User: What surface does this nanobody cover on its target, Repetin from Actinomycetes?

Target: MNALITLAATATLLTGISAVPGAAASPDAGGAKPTRSASVTGSAQIRYHPVPDDDIRFHFDVHAAPFTRPIPEAPSGLPTDARGTVRFSHVVEGTAYHAEAEVDCLLTGGPVATLTAIVTSTSHGHLPHGARLGFSVLDGNRDRMGFSWGLVDGRELRPCLAPAPFAETVRGDFTVRHVDVPLPD

Starting binder: EVQVVESGGGLVQPGGSLRLSCAASGFTSEVLDGIMGWYRQAPGNQHERVAIIFTFGFAGYPDSVKGRFTISRDNAKNTGYLQMNSLKSEDTAVYYCATYVASLYDPDQDYWGQGTQVTVSS

A model of the two together, with the target as the first chain:
Amino acid sequence: MNALITLAATATLLTGISAVPGAAASPDAGGAKPTRSASVTGSAQIRYHPVPDDDIRFHFDVHAAPFTRPIPEAPSGLPTDARGTVRFSHVVEGTAYHAEAEVDCLLTGGPVATLTAIVTSTSHGHLPHGARLGFSVLDGNRDRMGFSWGLVDGRELRPCLAPAPFAETVRGDFTVRHVDVPLPD
Amino acid sequence: EVQVVESGGGLVQPGGSLRLSCAASGFTSEVLDGIMGWYRQAPGNQHERVAIIFTFGFAGYPDSVKGRFTISRDNAKNTGYLQMNSLKSEDTAVYYCATYVASLYDPDQDYWGQGTQVTVSS
Repeated sequence: MNALITLAATATLLTGISAVPGAAASPDAGGAKPTRSASVTGSAQIRYHPVPDDDIRFHFDVHAAPFTRPIPEAPSGLPTDARGTVRFSHVVEGTAYHAEAEVDCLLTGGPVATLTAIVTSTSHGHLPHGARLGFSVLDGNRDRMGFSWGLVDGRELRPCLAPAPFAETVRGDFTVRHVDVPLPD
Repeated sequence: EVQVVESGGGLVQPGGSLRLSCAASGFTSEVLDGIMGWYRQAPGNQHERVAIIFTFGFAGYPDSVKGRFTISRDNAKNTGYLQMNSLKSEDTAVYYCATYVASLYDPDQDYWGQGTQVTVSS
């Protein structure tokens, strides 16, 4: 198998607003427009090579929430802060093992997203509460995702650290909505 | 380069026990946690998965070994183990460890060891 190359295509939806002259804030353009934020939504079943016949499903409800998670190094939060949930399951010998995690970071680039989430509940105690999990999504003709439960030596993942989207979906769909992260000043 | 090395095989009597080890090394600093599996192959047969472990201890076994074999993982040492109890003659095979790495490289890339012989006979 060839070396994995993660490609991100950047498409920006800002082309229609590029000519705003000189003001720190633009007046609205009239009428109510939906507020845009980056997101990853949807549910899919994946095929995972080491267990290709297993029923493995992911549900994303993930939304950018810039500057909402203060840390000592960034008391106002970070532009990649996010909220929402990841729920997932794996059926083993007729038993569904479920987990839910709370999102803490989202970064999008065109049809691609990376995000991390903190385990908040499990159906069988099969993942530690408080573990950070990493996910990636490619929203393409056939969607793909990647996941990681941590680093090889057991260290916790950094926010938004995730593998390439290595697994294809076999049913369902994910949607990535890209919005550039806000810049300071 | 990633290396996977099995050890702990040998000759045992029926009803005996062995513990196999799977040491993985050579990962880069960006290698994300993957899964680990144990497979076996007897002469004339295809590979059979006998255990798989996901991160944090979620494990699966086929009926032929369930209750007798236990997979575990020491993430700090990047080492997996297969505890084999109540061994039977039909467990005689070469046992292989495979690891699957979700990293900056191809996440479908399998790393296999060269195998360790387990022989169960009187």

Advisor: It covers mostly loops and a few strand residues. The binder's CDR1 lies along target S148 to V152 and L161 to P163, CDR2 meets H90, V92, Y97 and W149, and CDR3 reaches H49, P50 and F166. Numbering is sequential along each chain, with no antibody scheme. All structures and binding effects here are computed predictions, not experimental measurements.

User: The first step swaps in T55M and Y100I. Binder T55 touches target W149, and Y100 rests on H49 and P50. Does this loosen the hold?

Advisor: Yes, the predicted hold is reduced, so the start remains the template for further swaps. No reliable pose emerges to explain the loss, and neither swap can be blamed alone.

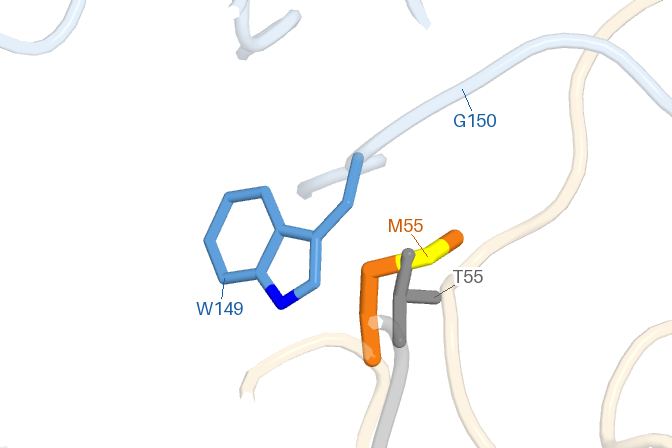
T55M near target W149 and G150, with the old side chain gray, the new one orange and target residues blue. Each close-up shows one of several predicted models, with close polar atoms joined by dashes; the text counts only contacts that most of the models share.

User: Binder G34 has no steady contact, while F58 lies against target H90, V92 and Y97. Is G34S with F58I neutral for binding?

Advisor: No, it is predicted to be highly beneficial and becomes the template. S34 also lacks steady contact, and I58 keeps V92 and Y97 in a shifted pose. The smaller hydrophobe may fit these strands better, or serine may steady CDR1.

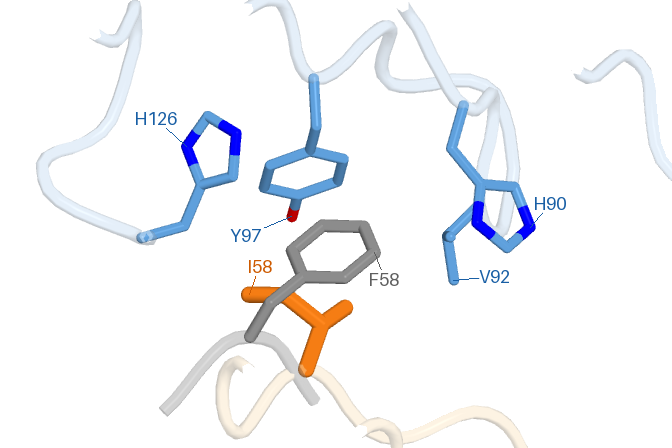
F58I beside target H90, V92, Y97 and H126.

User: Binder T28 makes no lasting target contact. Is T28V an upgrade over the template?

Advisor: No, it is modelled as a sideways move and is not kept. The pose shifts, but valine finds no partner either, which probably explains the tie.

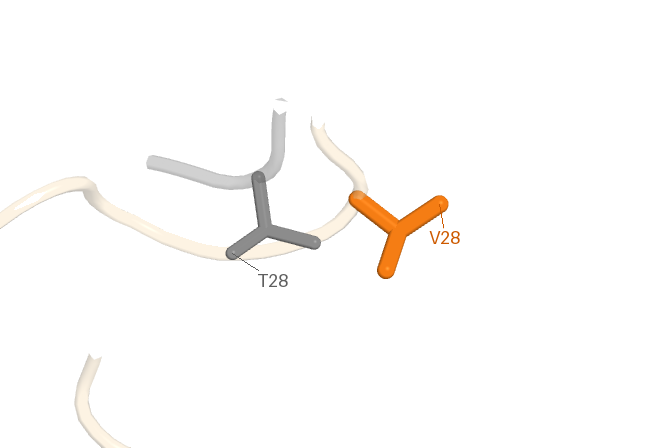
T28V, with the old binder overlaid on the new pose and no target residue close enough to draw.

User: Binder F27 also lacks a steady partner. Does F27L weaken the hold?

Advisor: No, the computed hold is about the same, and the template stays. L27 grazes target V152 and binder L32 meets S148 as the pose shifts, apparently adding little.

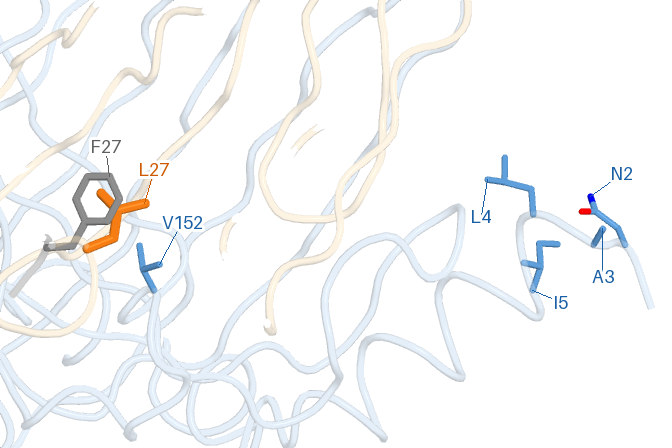
F27L with target N2, A3, L4, I5 and V152.

User: Binder T28 sits free, and L32 only brushes target S148 and G150. Is T28Y with L32Y a neutral change?

Advisor: Yes, it is predicted to be roughly neutral, and neither is kept. Y28 stays free, while Y32 meets S148, L151, L157 and L161 in a shifted pose, and binder E30 forms a salt bridge with target R155. The contacts do not explain why no gain follows.

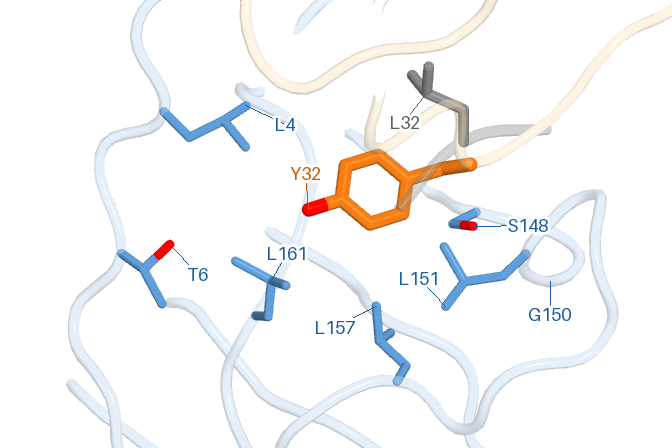
L32Y among target S148, G150, L151, L157 and L161.

User: Binder D108 skims target H49 and F166. Is D108L an upgrade?

Advisor: Yes, it is a large predicted upgrade and joins the template. L108 settles against Y48, P50 and F166. The pose shifts, bringing binder I52 onto P50 and V51, and A102 onto P163. These rings probably suit leucine better than a carboxylate, which is costly to strip of water.

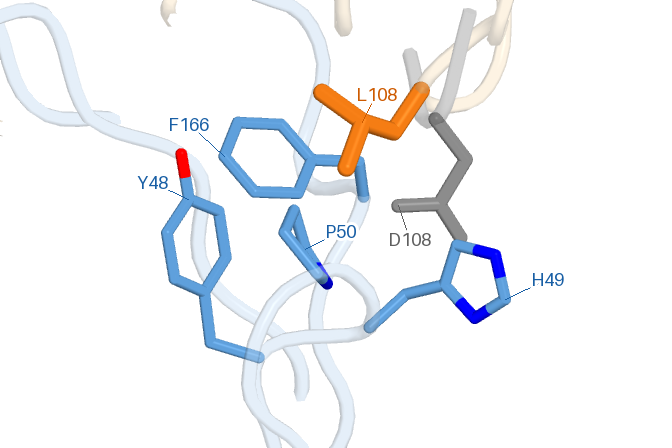
D108L beside target Y48, H49, P50 and F166.

User: Binder D33 touches target S148 and hydrogen-bonds to the G150 backbone, while Y61's backbone bonds to target E93. Do D33I and Y61N reduce the hold?

Advisor: Yes, the predicted hold falls sharply, so both are dropped. I33 has no steady contact, N61 only grazes E93, and binder V31 and L32 lose contacts as the pose moves. Isoleucine's inability to replace aspartate's hydrogen bond may matter, though Y61N could contribute.

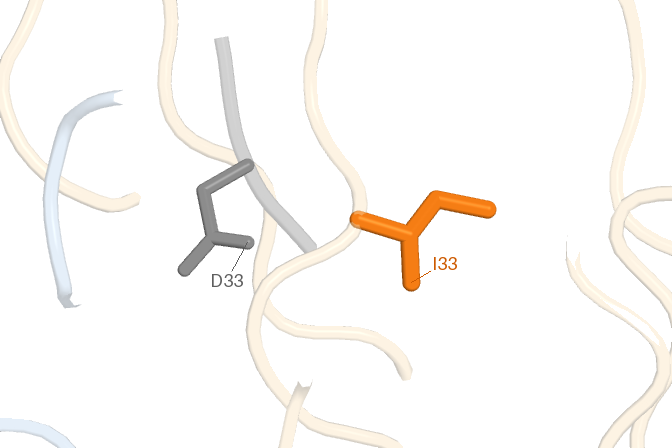
D33I, with the old binder overlaid on the new pose and no target residue near enough to draw.

User: Binder S34 lightly touches target V152. Is S34R neutral?

Advisor: No, it is computed to be strongly detrimental, and serine stays. Arginine still only brushes V152, and a backbone hydrogen bond from binder S103 to target A164 disappears, although binder V31 gains one with V152. The bulky, charged side chain may disturb how the loops sit together.

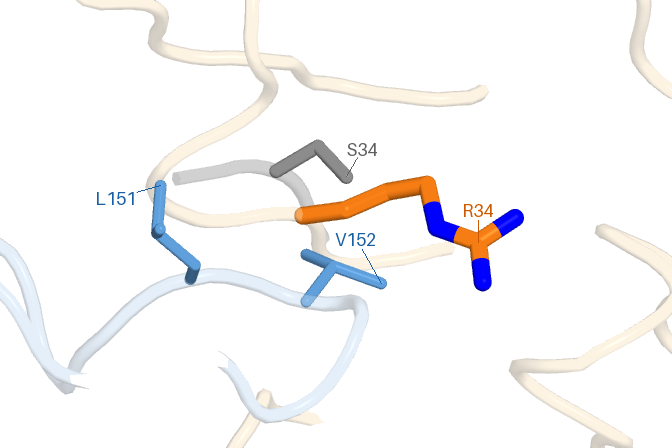
S34R near target L151 and V152.

User: Is D33R an upgrade, replacing only the binder aspartate that meets target S148 and G150?

Advisor: No, it is a steep predicted downgrade and is set aside. R33 bonds to G150 through its backbone instead of its side chain. Binder L32 loses its hydrogen bond to S148, and S103 its bond to A164. The short aspartate seems to position CDR1 on this target loop.

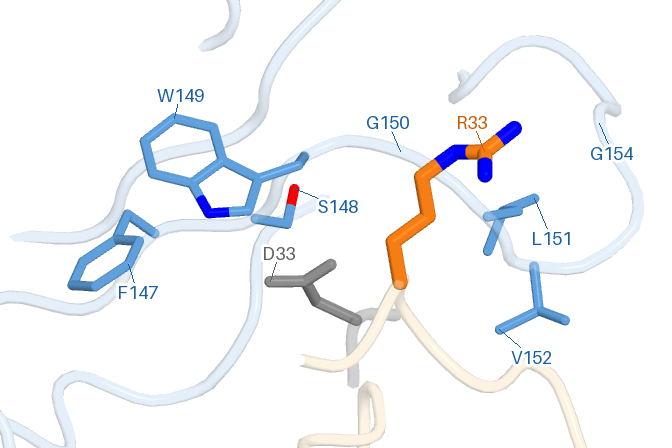
D33R beside target F147 through V152.

User: Binder L32 bonds through its backbone to target S148 and rests on L161, A162 and P163, while S34 brushes V152. Do L32I and S34P loosen the hold?

Advisor: Yes, the modelled hold is far weaker, so the template stands. I32 meets S148, G150, L151 and P163, and P34 presses on V152, but binder A102 and S103 lose contacts in the shifted pose. Either branching near the backbone or proline's rigidity may reshape CDR1 at CDR3's expense.

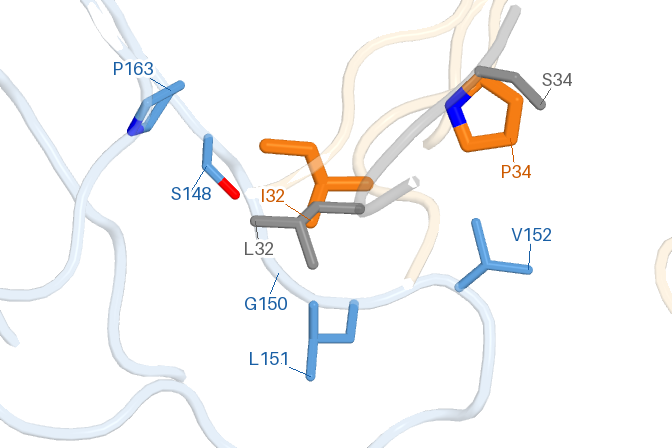
L32I and S34P with target S148, G150, L151, V152 and P163, the old binder overlaid on the new pose.

User: Binder P107 just reaches target F166. Is P107G neutral?

Advisor: No, it is predicted to be beneficial and is carried forward. Glycine only skims A164 and F166, but binder L104 gains target A162, D33 gains W149, and L32 forms a backbone bond with L151, while V31 and A102 lose contacts. A more flexible CDR3 may let its neighbors settle.

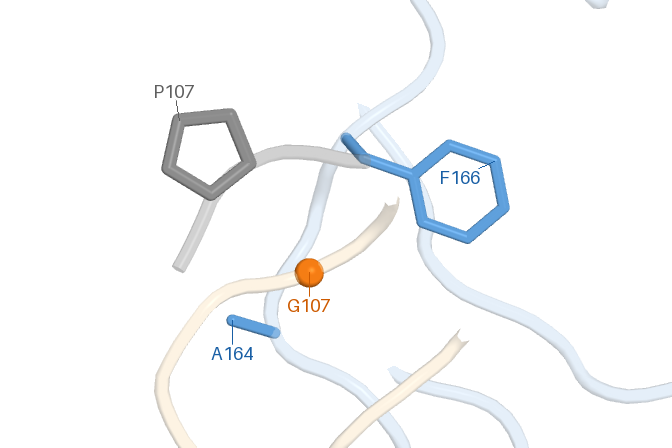
P107G near target A164 and F166.

User: Binder F56 leans on target L127 and W149. Is F56T an upgrade?

Advisor: No, it is a sideways move in the predictions, so the template is unchanged. Threonine meets H126 and L127, suggesting that an aromatic ring is dispensable here.

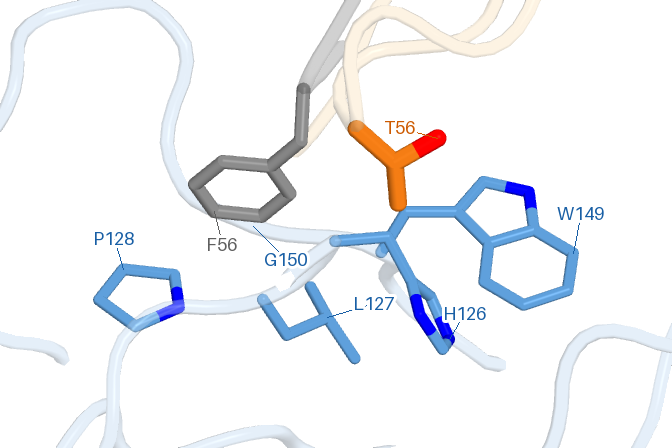
F56T with target H126, L127, P128 and W149.

User: This step combines I35V, F54Y, F56T and G60S. Binder I35 touches target Y48 and P50, F54 meets V51 and H90, F56 meets L127 and W149, and G60 grazes V92 and E93. Does the hold suffer?

Advisor: No, the predicted hold becomes firmer, and all four enter the template. V35 and Y54 reach W149, with Y54 keeping H90. T56 meets H126 and L127, S60 meets E93, and CDR1 engages target R155. Regrouping around W149 may help, but no single swap earns the credit.

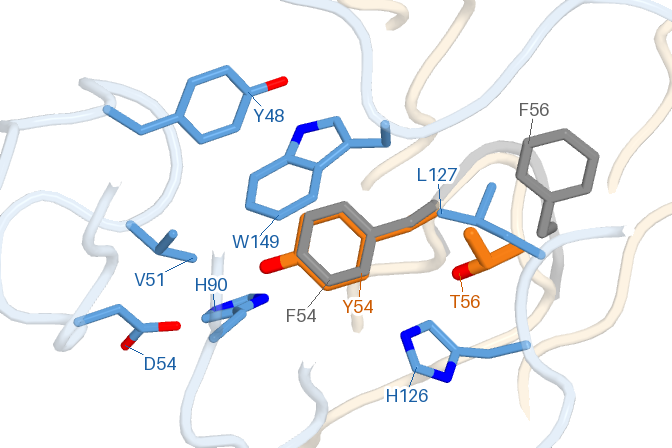
F54Y and F56T among target V51, H90, H126, L127 and W149.

User: Are S29D, L32P, D33E and L104N neutral together? Binder S29 bonds to target R155, and L32 bonds to V152 and touches R155, L157 and P163. D33 engages S148 and W149, and L104 lies on L161 and A162.

Advisor: No, they are predicted to be very detrimental, and none is kept. D29 loses R155, P32 and E33 make only glancing contacts, and N104 retains just L161. Proline lacks a backbone NH and glutamate may overreach, though the causes cannot be separated.

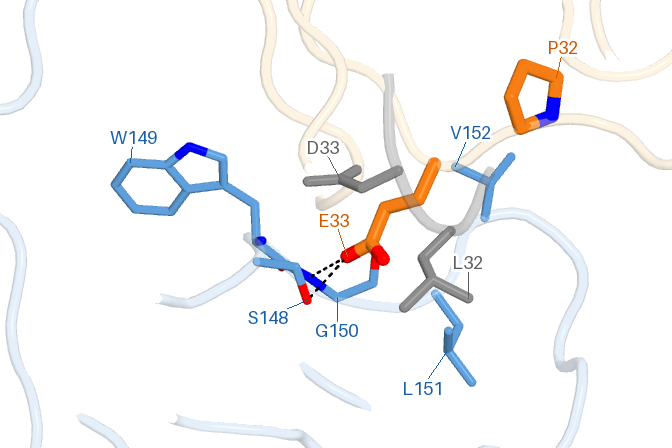
L32P and D33E along target S148 to V152, the old binder overlaid on the new pose.

User: Binder T56 touches target H126 and L127, and I58 rests on V92, Y97 and H126. Is T56I with I58R an upgrade?

Advisor: No, it is a computed downgrade and is dropped. I56 keeps only L127, while R58 hydrogen-bonds to H90 and keeps Y97 but leaves V92 and H126. A charge may suit this largely nonpolar patch poorly, although T56I may share the blame.

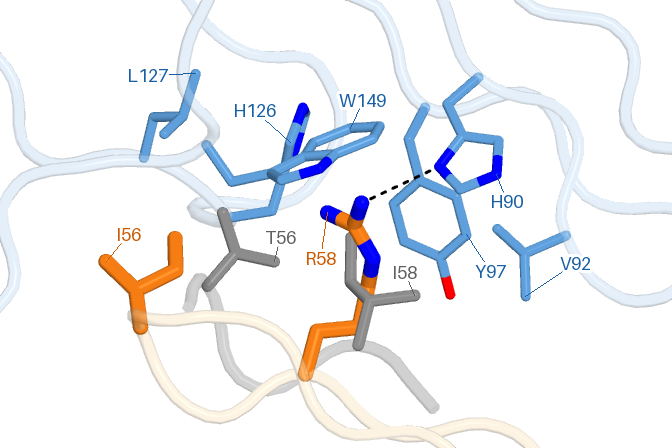
I58R and T56I with target H90, V92, Y97, H126 and L127.

User: Binder S29 bonds to target R155, T55 touches G150 and L151, A102 brushes F147 and P163, and G107 skims A164 and F166. Do S29G, T55A, A102S and G107R reduce the hold?

Advisor: Yes, the expected hold is much weaker, and the template stays. G29 and R107 have no steady partner, A55 only grazes W149, and S102 brushes P163 and F166. Binder V31 and L32 also lose R155, so a loosened CDR1 is one plausible cause.

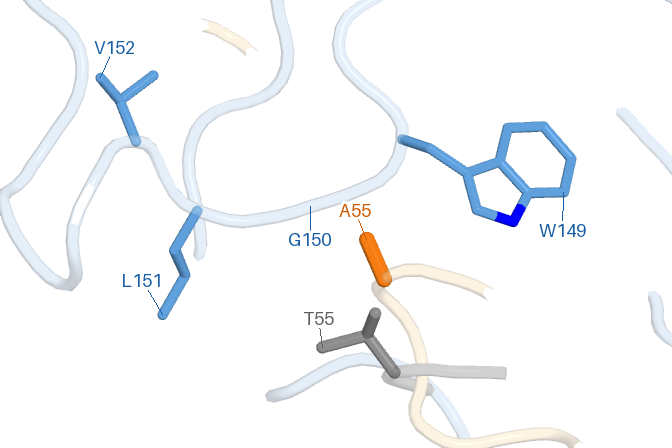
T55A near target W149, G150, L151 and V152.

User: Binder S60 rests against target E93. Is S60G neutral?

Advisor: Yes, it is about neutral in the predictions, and serine stays. Glycine only grazes V92 and E93, and binder R49 loses its bond to the target P50 backbone. Serine therefore seems to add little by itself.

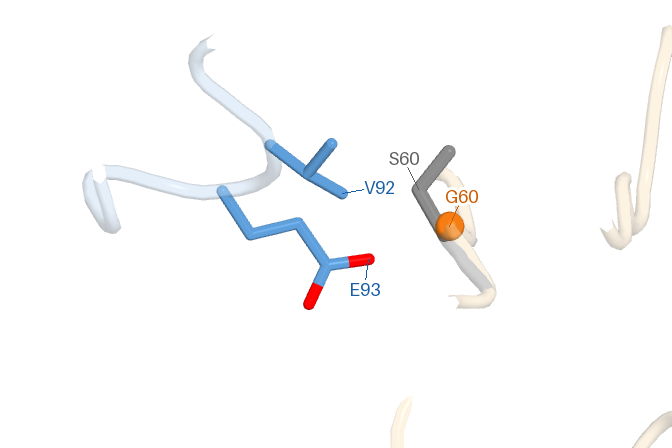
S60G near target V92 and E93, the old binder overlaid on the new pose.

User: Which design is best overall?

Advisor: The current template, carrying G34S, I35V, F54Y, F56T, F58I, G60S, P107G and D108L. It is predicted to bind far better than the start, with a confidently modelled interface.

Final binder: EVQVVESGGGLVQPGGSLRLSCAASGFTSEVLDSVMGWYRQAPGNQHERVAIIYTTGIASYPDSVKGRFTISRDNAKNTGYLQMNSLKSEDTAVYYCATYVASLYDGLQDYWGQGTQVTVSS

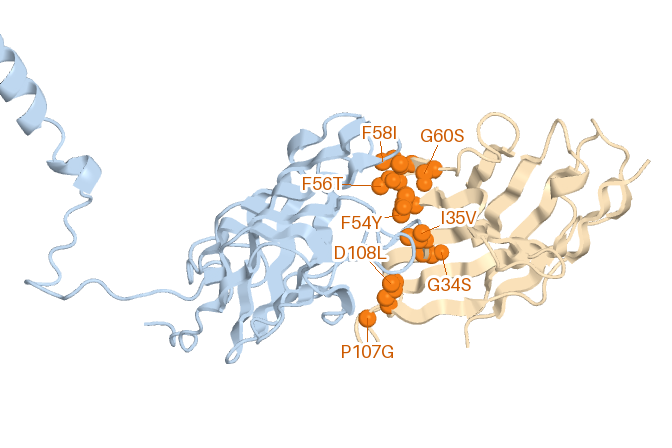
The final complex, with the target pale blue, the binder pale orange and side chains that differ from the start as orange spheres.

User: What does this target want from a binder?

Advisor: The predictions favor leucine over aspartate at binder 108, against target Y48 and F166, with flexible glycine at 107. They also favor aspartate at 33, bonding to the target backbone around W149 and G150, and a small serine at 34. Single swaps support these choices.

Less certainly, grouped swaps favor a compact hydrophobe at binder 58 against target V92 and Y97, and V35 and Y54 around W149. They also support keeping binder T55 on G150 and L151, Y100 on P50, L104 on L161 and A162, and CDR1's backbone bonds to V152 and R155. Leucine or tyrosine serves at 32, and positions 27, 28, 56 and 60 tolerate the single swaps tried.

The predictions argue most clearly against arginine at 33 or 34, and more tentatively against proline at 32 or 34 and arginine at 58.